Researcher: Which surface does this antibody Fv cover on our target, a HEAT repeat domain-containing protein from a marine sediment metagenome?
Target: MAENKDVEGLIGVLIHNKNKHIVKRAIFALGEIKDKKAVEPLIEVGLKSGLITIRSAAIRALGDIGSNEAVKPLTMLMNDEKEKLNVREEISEVLGKIASEEVVTSLIAALG
Starting Fv: VH: QVQLQQPGAELVKPGASVKLSCKASGYTFTDYLIHWVKQRPGHGLEWIGEIDPETGQTNYNEKIQKKATLTADKSSSTAFMQLSSLTSEDSAVYYCAREIGAGGMDVWGAGTTVTVSS VL: DILLTQSPAILSVSPGERVSFSCRASQSIWRTLHWYQQRTNGSPRLLIKYASFSESGIPSRFSGSGSGTDFTLSINSVESEDIANYYCQQNDHITVTFGSGTKLEIK

Folding the sequences together gives this model.
């Protein structure tokens, strides 16, 4: 219950807060908590941000959460030539992390 | 009080250039994008481009002829748009607006009316 | 690039009526769609962000809904101060697009 309130409160910060440093800290916290409820807000608010530091934070948080729901939006941005090269490279690393965690999760389920 | 201050009017001749200013106050200038939006009389809103004042990075509307160059001066908390090679089609109100990422443009200047005439 | 189509161009309603504004995107933009009010001789004013979240200080009679391609702004009981043009806007960090606008008139 406390973690659920933490997630929803952090999503509220993401949507409403007007201080980019507080927004970035909320993004990192959402990545640490790893609750899939944060995936759509991180895509809509963070990944689509015109502020490169917020975009980079969201990319990392999505990688930390590891949800397959982020794969398509991240792939689209990675392949967009208008996106900065260092951001596209960061997305490539994050997509690799998501794929590796999916493989581990599948192996754990098969062994159960 | 969060504000974006723009001069009210500019009268310019065809073929000339003009540099429009947008001075921010009441917030940390480098924390927000600055967008520039054109509105011709009786028309809707047309996005020109954006600048990240922290990095100087810009994005421009590729569907329109590039006439604008966006810059930002951190020390004066002022964004600038230079419009070049002006024609009558450039007569419009030009707004600056701030945005925190993709969350919508929550503060707008009052706009600068640019009139291009002989 | 994404085209936003607003319809109708003009809405004419009586005070107290419910009104809805339509905005359609030419391709899916998920929920990153914002609504603005612009009164005569005024600057645009952000009303609704991310399709459905009210900006601080916006009257509760305004609401937004939709995702993907079809979005709606609603006023559940129109007041005379709501006479304005209404614009939708999308931002995918790569491009920004405004709709053509809908004018609200009150009779």
């Amino acid at each position: 219950m406390a973690e659920n309130k933490d997630v929803e409160g952090l999503i509220g910060v993401l949507i409403h807060n007007k201080n980019k440093h507080i927004v970035k800290r909320a993004i990192f916290a959402l990545g640490e908590i790893k609750d899939k409820k944060a995936v759509e807000p991180l895509i809509e608010v963070g990944l689509k941000s015109g502020l490169i530091t917020i975009r980079s934070a969201a990319i990392r948080a999505l990688g930390d959460i590891g949800s397959n729901e982020a794969v398509k939006p991240l792939t689209m941005l990675m392949n967009d030539e208008k996106e900065k090269l260092n951001v596209r490279e960061e997305i490539s690393e994050v997509l690799g992390k998501i794929a590796s965690e999916e493989v581990v999760t599948s192996l754990i389920a098969a062994l159960g | 009080q969060v504000q974006l201050q723009q001069p009210g009017a500019e009268l310019v001749k065809p073929g000339a250039s003009v540099k429009l200013s947008c001075k921010a106050s009441g917030y940390t200038f480098t924390d927000y994008l600055i967008h520039w939006v054109k509105q011709r009389p009786g028309h809707g809103l047309e996005w020109i481009g954006e600048i990240d004042p922290e990095t100087g990075q810009t994005n421009y509307n590729e569907k329109i002829q590039k006439k604008a160059t966006l810059t930002a001066d951190k020390s004066s908390s002022t964004a600038f748009m230079q419009l070049s090679s002006l024609t009558s089609e450039d007569s419009a109100v030009y707004y600056c607006a701030r945005e925190i990422g993709a969350g919508g443009m929550d503060v707008w200047g009052a706009g600068t009316t640019v009139t291009v005439s002989s | 690039d994404i085209l936003l189509t607003q319809s109708p161009a003009i809405l004419s309603v009586s005070p107290g009526e419910r009104v809805s504004f339509s905005c359609r995107a030419s391709q899916s933009i998920w929920r990153t769609l914002h609504w603005y009010q612009q009164r005569t001789n005024g600057s645009p004013r952000l009303l609704i962000k991310y399709a459905s979240f009210s900006e601080s200080g916006i009257p509760s009679r305004f609401s937004g809904s939709g995702s993907g391609t079809d979005f709606t702004l609603s006023i559940n009981s129109v007041e005379s101060e709501d006479i304005a043009n209404y614009y939708c806007q999308q931002n995918d960090h790569i491009t920004v697009t405004f709709g053509s606008g809908t004018k609200l008139e009150i009779k």

Modeller: It spans helices and loops where lysines and acidic residues surround hydrophobic spots at Ile15, Val45 and Leu51. Every structure and effect here is predicted, and none is measured. Numbering is sequential along each chain, and residues without VH or VL are the target's.

Researcher: VH Asp106 (CDR-H3) salt-bridges Lys18, and VL Asn91 (CDR-L3) grazes Lys48. VH Asp106Tyr/VL Asn91Arg: keep or toss?

Modeller: Keep; predicted binding improves, making this the baseline. VH Tyr106 packs on Lys18, VL Arg91 brushes Lys48, Ser49 and Gly50, and the VH Gly101 backbone gains a hydrogen bond to Ser49. Either replacement could be responsible.

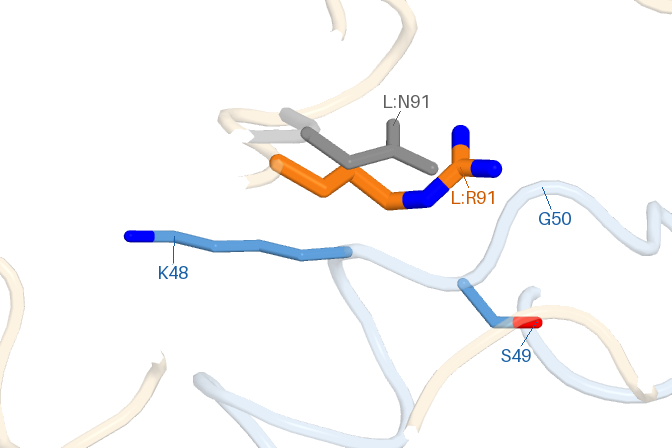
VL Asn91Arg beside Lys48, Ser49 and Gly50, with the old side chain gray, the new orange and the target blue. In every panel, a dashed line is a polar contact in that particular model; the text follows the consensus of the predictions, so the two can differ.

Researcher: VH Gly101 (CDR-H3) bonds through its backbone to Ser49 and Gly50, while VH Tyr106 meets Lys18. Is the interaction likely to be reinforced by VH Gly101Arg/Tyr106Leu?

Modeller: No, likely badly undermined. VH Leu106 still covers Lys18, but VH Arg101 trades those bonds for contacts with Leu14, Asn17, Val23 and Val45. Its bulk may displace the loop.

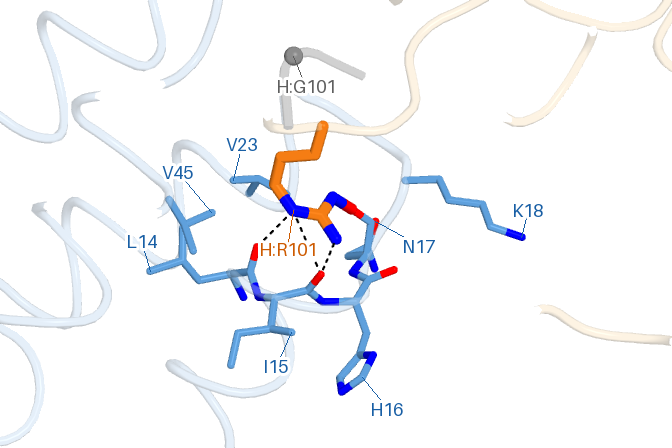
VH Gly101Arg among Leu14, Asn17, Val23 and Val45.

Researcher: VL Thr32 (CDR-L1) grazes Glu44. Comment on VH Gly101Ile/VL Thr32His, which also replaces that backbone-bonding glycine.

Modeller: It disfavours predicted binding. VH Ile101 packs on Lys20, Val23 and Ile54, and VL His32 bonds to the Glu44 backbone. The Gly50 bond goes again, suggesting glycine allows a closer approach.

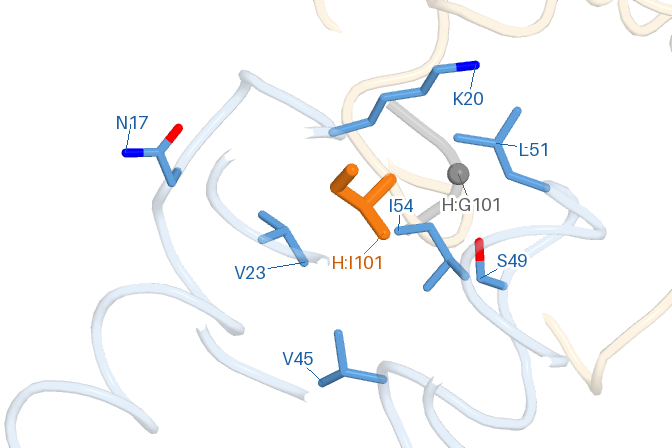
VH Gly101Ile near Lys20, Val23 and Ile54.

Researcher: VH Ile100 (CDR-H3) packs on Lys18, Asn19 and Lys20, and VL Ile94 (CDR-L3) on Lys82. Keep or toss VH Ile100Val/VL Ile94Ser?

Modeller: Keep; modelled binding improves, giving a new baseline. The smaller side chains retain all three lysine contacts, and VL Arg91 gains a bond to the Lys48 backbone. Trimming perhaps lets the loops settle.

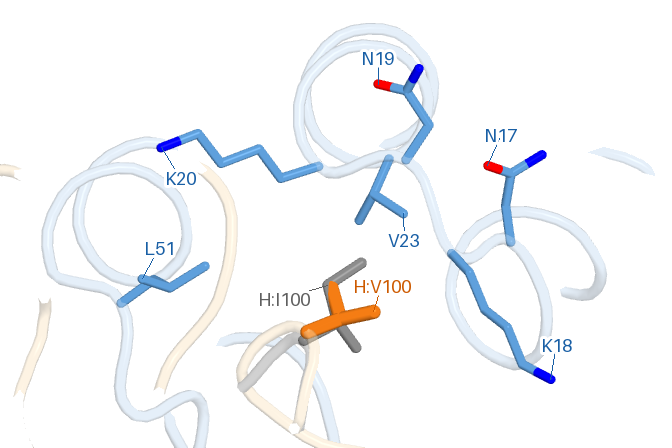
VH Ile100Val beside Lys18, Asn19 and Lys20.

Researcher: VH Leu33 (CDR-H1) covers Gly50 and Leu51, VL Thr32 now contacts Glu44 and bonds to Lys48, and VL Thr95 (CDR-L3) bonds to Lys82. Would VH Leu33Tyr/VL Thr32Val/Thr95Leu reinforce the interaction?

Modeller: No, it is likely much weakened. VH Tyr33 adds a bond to the Gly50 backbone, but the hydrophobic VL replacements cannot hydrogen-bond to the lysines. Losing both threonine hydroxyls probably contributes.

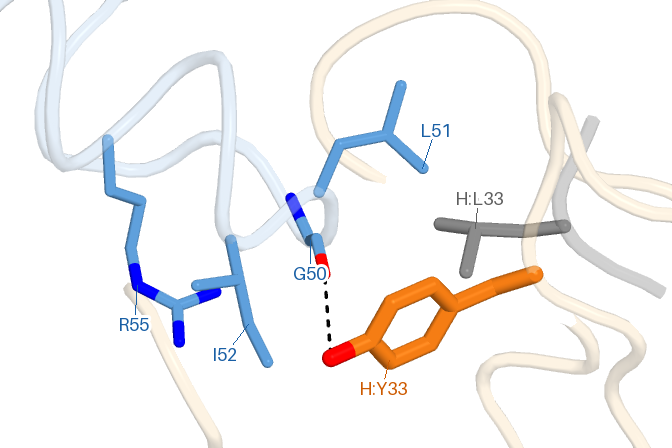
VH Leu33Tyr against Gly50 and Leu51.

Researcher: VH Tyr32 (CDR-H1) bonds to the Lys18 backbone, and VL Ser94 touches Lys82. Comment on VH Tyr32Phe/VL Ser94Lys.

Modeller: It disfavours modelled binding. VL Lys94 salt-bridges Asp80, but VH Phe32, lacking a hydroxyl, only skims Lys18. The lost bond may outweigh an exposed charge pair.

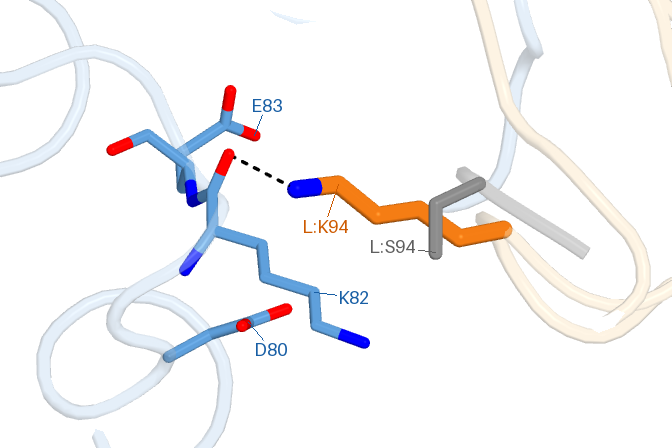
VL Ser94Lys near Asp80, Lys82 and Glu83.

Researcher: In CDR-L2, VL Tyr50 covers Ile15 and Val45, and VL Phe53 covers Ile15 and His16. VL Tyr50His/Phe53Met: keep or toss?

Modeller: Toss; predicted binding worsens. VL His50 bonds to the Ile15 backbone but leaves Val45, and VL Met53 holds only His16. The hydrophobic patch seems less well covered.

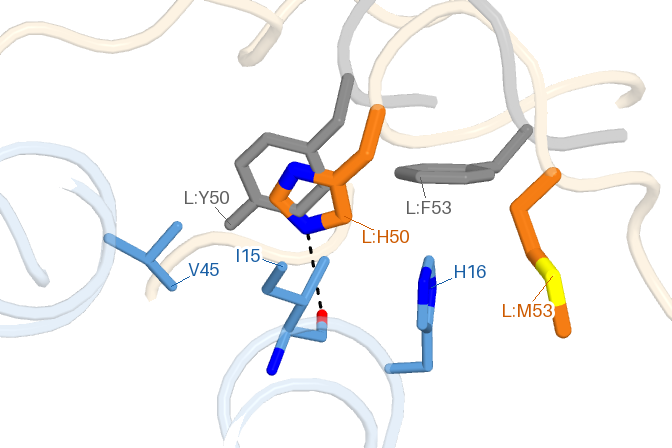
VL Tyr50His/Phe53Met beside Ile15, His16 and Val45.

Researcher: VH Asp31 (CDR-H1) salt-bridges Lys20, VH Val100 packs on Lys18 and Lys20, and VL Thr32 bonds to Lys48. Is VH Asp31Trp/Val100Ala/VL Thr32Asp likely to reinforce the interaction?

Modeller: No, likely to undermine it. VH Trp31 spreads over Asn19, Lys20 and His21 without a charge, VH Ala100 loses Lys20, and VL Asp32 scarcely reaches Lys48. A looser hold on these lysines may explain it.

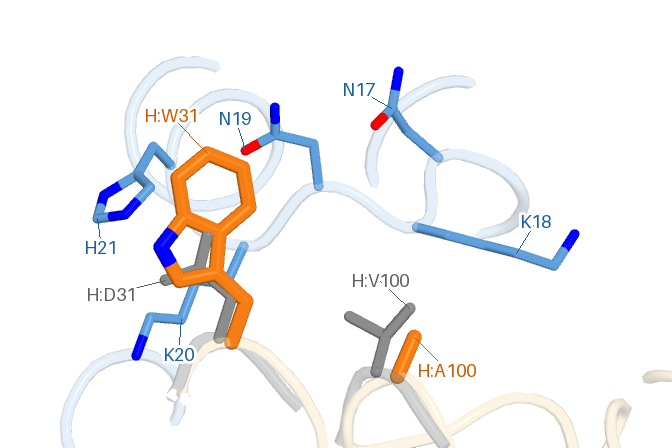
VH Asp31Trp/Val100Ala along Lys18, Asn19, Lys20 and His21.

Researcher: VH Tyr106 rests on Lys18, and VL Tyr50 on Ile15 and Val45. Does VH Tyr106Trp/VL Tyr50Phe favour binding?

Modeller: It is predicted to disfavour it. VL Phe50 keeps both contacts, but VH Trp106 finds no stable partner, and bonds to the Gly50 and Lys48 backbones disappear. The larger ring may fit poorly.

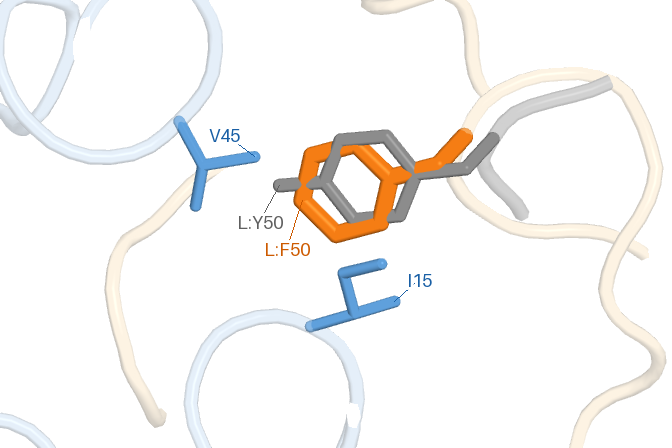
VL Tyr50Phe against Ile15 and Val45.

Researcher: VH Asp31Thr/VL Tyr50Arg replaces partners of Lys20 and of the Ile15–Val45 patch. Keep or toss?

Modeller: Toss; modelled binding worsens sharply. VH Thr31 touches Asn19, leaving VH Asp52 to pair with Lys20, while VL Arg50 swaps Val45 for His16. VH contacts with Gly50 and Lys18 also go, suggesting a shifted fit.

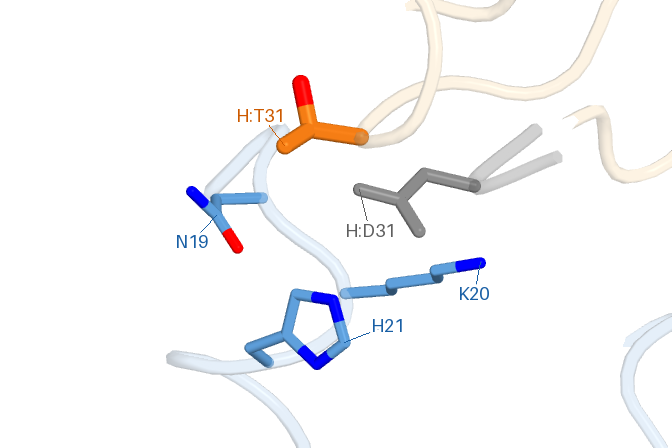
VH Asp31Thr near Asn19, Lys20 and His21.

Researcher: VH Ala102 (CDR-H3) grazes Val45 and Ser49, and VH Tyr106 packs on Lys18. Would VH Ala102Gln/Tyr106Asp reinforce the interaction?

Modeller: No, it is likely left about as is, and the baseline stands. VH Gln102 packs on Val45 and bonds to Ser49, and VH Asp106 restores its salt bridge. Lost VL contacts with Ile15 and Lys48 may cancel these gains.

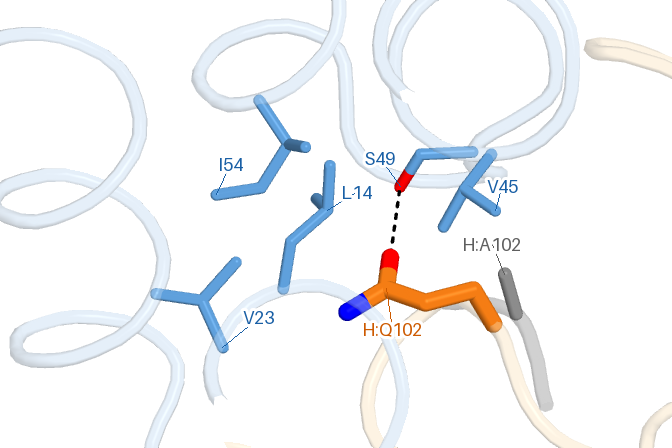
VH Ala102Gln beside Val45 and Ser49.

Researcher: VL Thr32 contacts Glu44 and Lys48. VL His93 (CDR-L3) bonds to Asp80 and packs on Arg55, Leu77 and Glu83. Comment on VL Thr32Trp/His93Asn.

Modeller: It strongly disfavours predicted binding. VL Trp32 packs without the Lys48 hydrogen bond, and VL Asn93 merely skims its surroundings, probably filling the site less well than a ring.

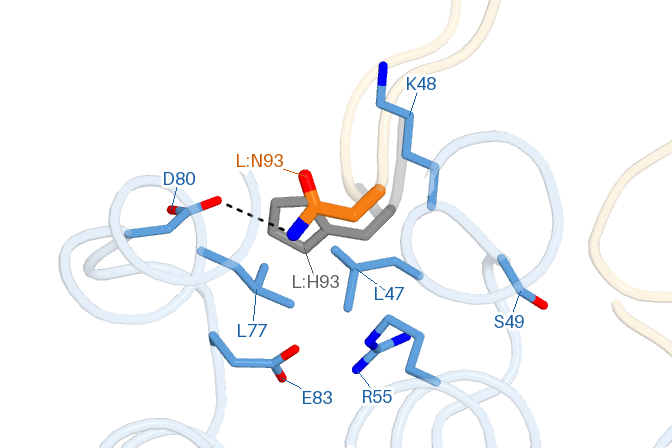
VL His93Asn among Arg55, Leu77, Asp80 and Glu83.

Researcher: VH Tyr32Asp/VL His93Lys changes residues bonded to the Lys18 backbone and Asp80. Keep or toss?

Modeller: Toss; predicted binding worsens. VL Lys93 salt-bridges Asp80 but loses Glu83. VH Asp32 hardly touches Lys18, plausibly because it is short and cannot donate a hydrogen bond.

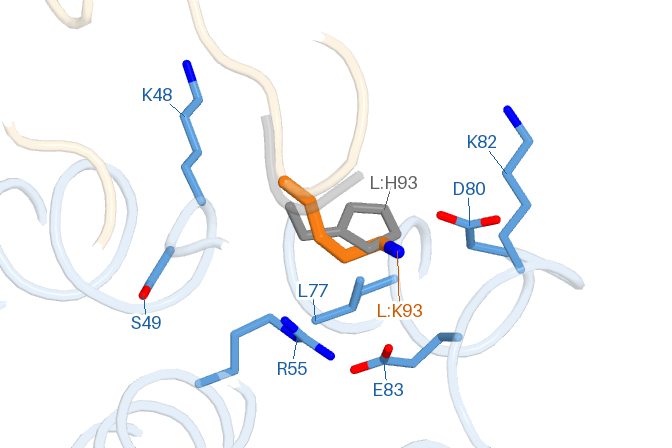
VL His93Lys near Arg55, Leu77 and Asp80.

Researcher: VH Asp31 pairs with Lys20, VH Gln57 (CDR-H2) touches Lys84, and VL His93 bonds to Asp80. Is VH Asp31Gln/Gln57Tyr/VL His93Arg likely to reinforce the interaction?

Modeller: No, likely to undermine it severely. VH Gln31 bonds to Asn19, VH Tyr57 to Lys84, and VL Arg93 bridges Asp80 and Glu83. However, VH Tyr32 and VH Val100 lose Lys18, so the new bonds may cost the wider fit.

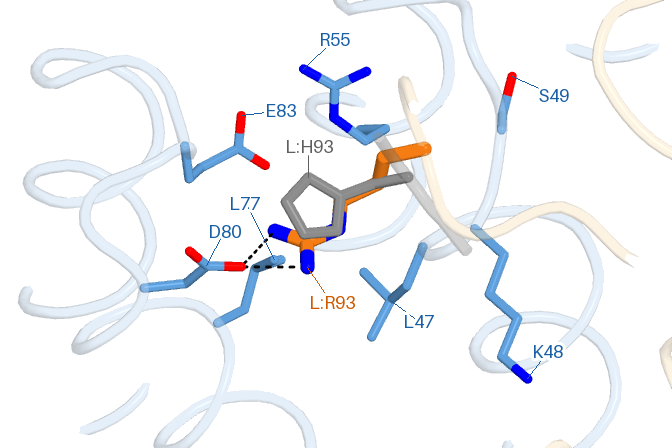
VL His93Arg beside Arg55, Asp80 and Glu83.

Researcher: Comment on VH Asp31Trp/Leu33Phe/VL Phe53Gln. The old residues meet Lys20, Gly50–Leu51 and Ile15–His16, respectively.

Modeller: It strongly disfavours modelled binding. VH Phe33 keeps its partners, but VH Trp31 leaves Lys20 and VL Gln53 holds only His16. VL Tyr50 also loses Val45, so reduced hydrophobic cover may contribute.

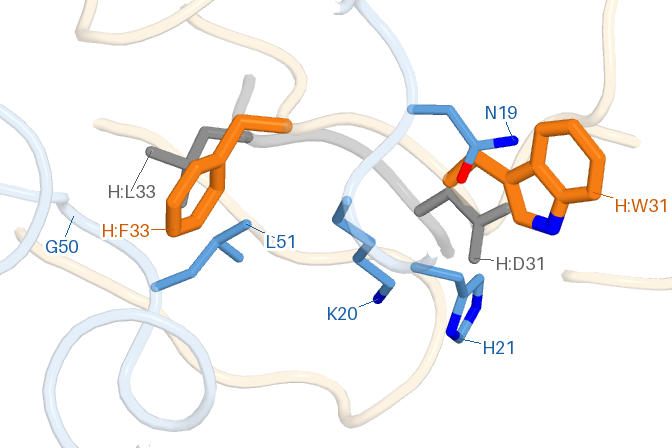
VH Asp31Trp/Leu33Phe near Lys20, His21, Gly50 and Leu51.

Researcher: VL Thr32 holds Glu44 and Lys48, and VL Tyr50 spans Ile15 and Val45. VL Thr32Ala/Tyr50Ile: keep or toss?

Modeller: Toss; predicted binding falls steeply. VL Ala32 only brushes its neighbours, and VL Ile50 reaches Val45 alone. Both seem too short.

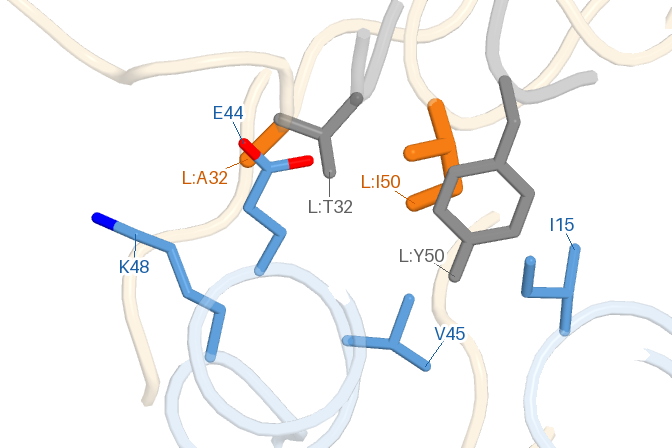
VL Thr32Ala/Tyr50Ile facing Ile15, Glu44, Val45 and Lys48.

Researcher: VH Tyr32 bonds to the Lys18 backbone, VL Trp30 (CDR-L1) bonds to Glu40 and touches Glu44, and VL Phe53 covers Ile15 and His16. Would VH Tyr32Gln/VL Trp30His/Phe53His reinforce the interaction?

Modeller: Yes, likely reinforced, and this becomes the baseline. VH Gln32 and VL His30 preserve those bonds, the latter adding Ile43, and VL His53 retains Ile15. Neighbours gain Glu44 and Lys48 contacts. Smaller residues may seat better, though none can be credited alone.

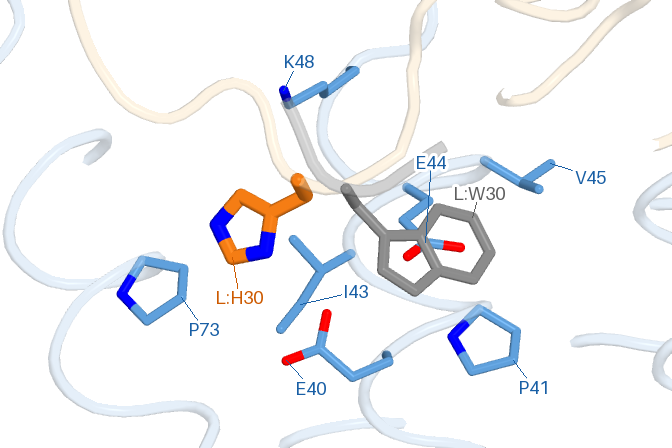
VL Trp30His near Glu40, Ile43 and Glu44.

Researcher: VH Leu33 covers Gly50 and Leu51, and VL Tyr50 covers Ile15 and Val45. Comment on VH Leu33Ile/VL Tyr50Arg.

Modeller: It strongly disfavours predicted binding. Both keep their partners, and VL Arg50 adds a salt bridge to Glu44, so the contacts leave this unexplained.

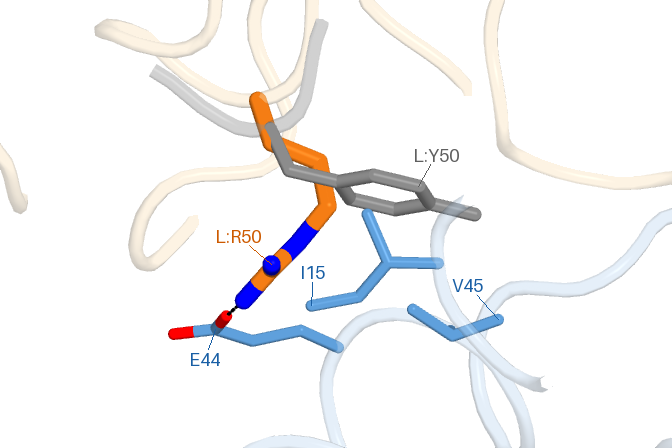
VL Tyr50Arg beside Ile15, Glu44 and Val45.

Researcher: Which design is best overall?

Modeller: The one carrying VH Tyr32Gln/Ile100Val/Asp106Tyr and VL Trp30His/Phe53His/Asn91Arg/Ile94Ser. It is predicted to bind far better than the start, with a confidently modelled interface.
Final Fv: VH: QVQLQQPGAELVKPGASVKLSCKASGYTFTDQLIHWVKQRPGHGLEWIGEIDPETGQTNYNEKIQKKATLTADKSSSTAFMQLSSLTSEDSAVYYCAREVGAGGMYVWGAGTTVTVSS VL: DILLTQSPAILSVSPGERVSFSCRASQSIHRTLHWYQQRTNGSPRLLIKYASHSESGIPSRFSGSGSGTDFTLSINSVESEDIANYYCQQRDHSTVTFGSGTKLEIK

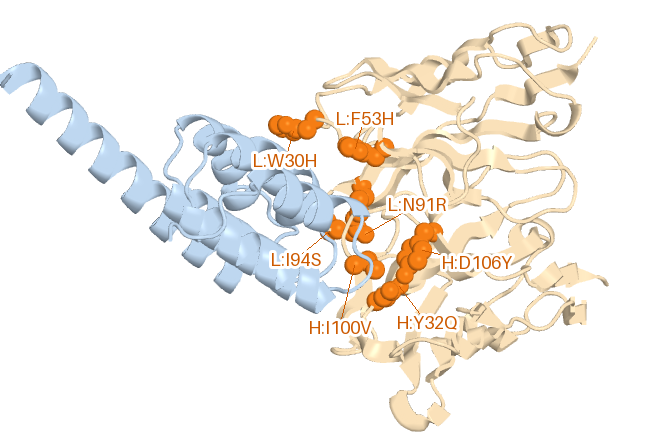
The final complex, with the target pale blue, the binder pale orange and changed side chains as orange spheres.

Researcher: What does this target want from a binder?

Modeller: The predictions favour tyrosine at VL 50 over Ile15 and Val45, a ring at VL 53, and leucine at VH 33 against Leu51. Around Lys18 and Lys20 they favour aspartate at VH 31, a hydrogen-bond donor at VH 32 and valine at VH 100. Glycine at VH 101 suits the approach to Gly50. In VL, they favour threonine at 32 by Glu44 and Lys48, arginine at 91 by the Lys48 backbone, and histidines at 30 and 93 by Glu40 and Asp80.

They disfavour bulk at VH 101, uncovering the hydrophobic patch, and trading established hydrogen bonds for new salt bridges. Since every variant combines replacements, each single-position preference remains an inference.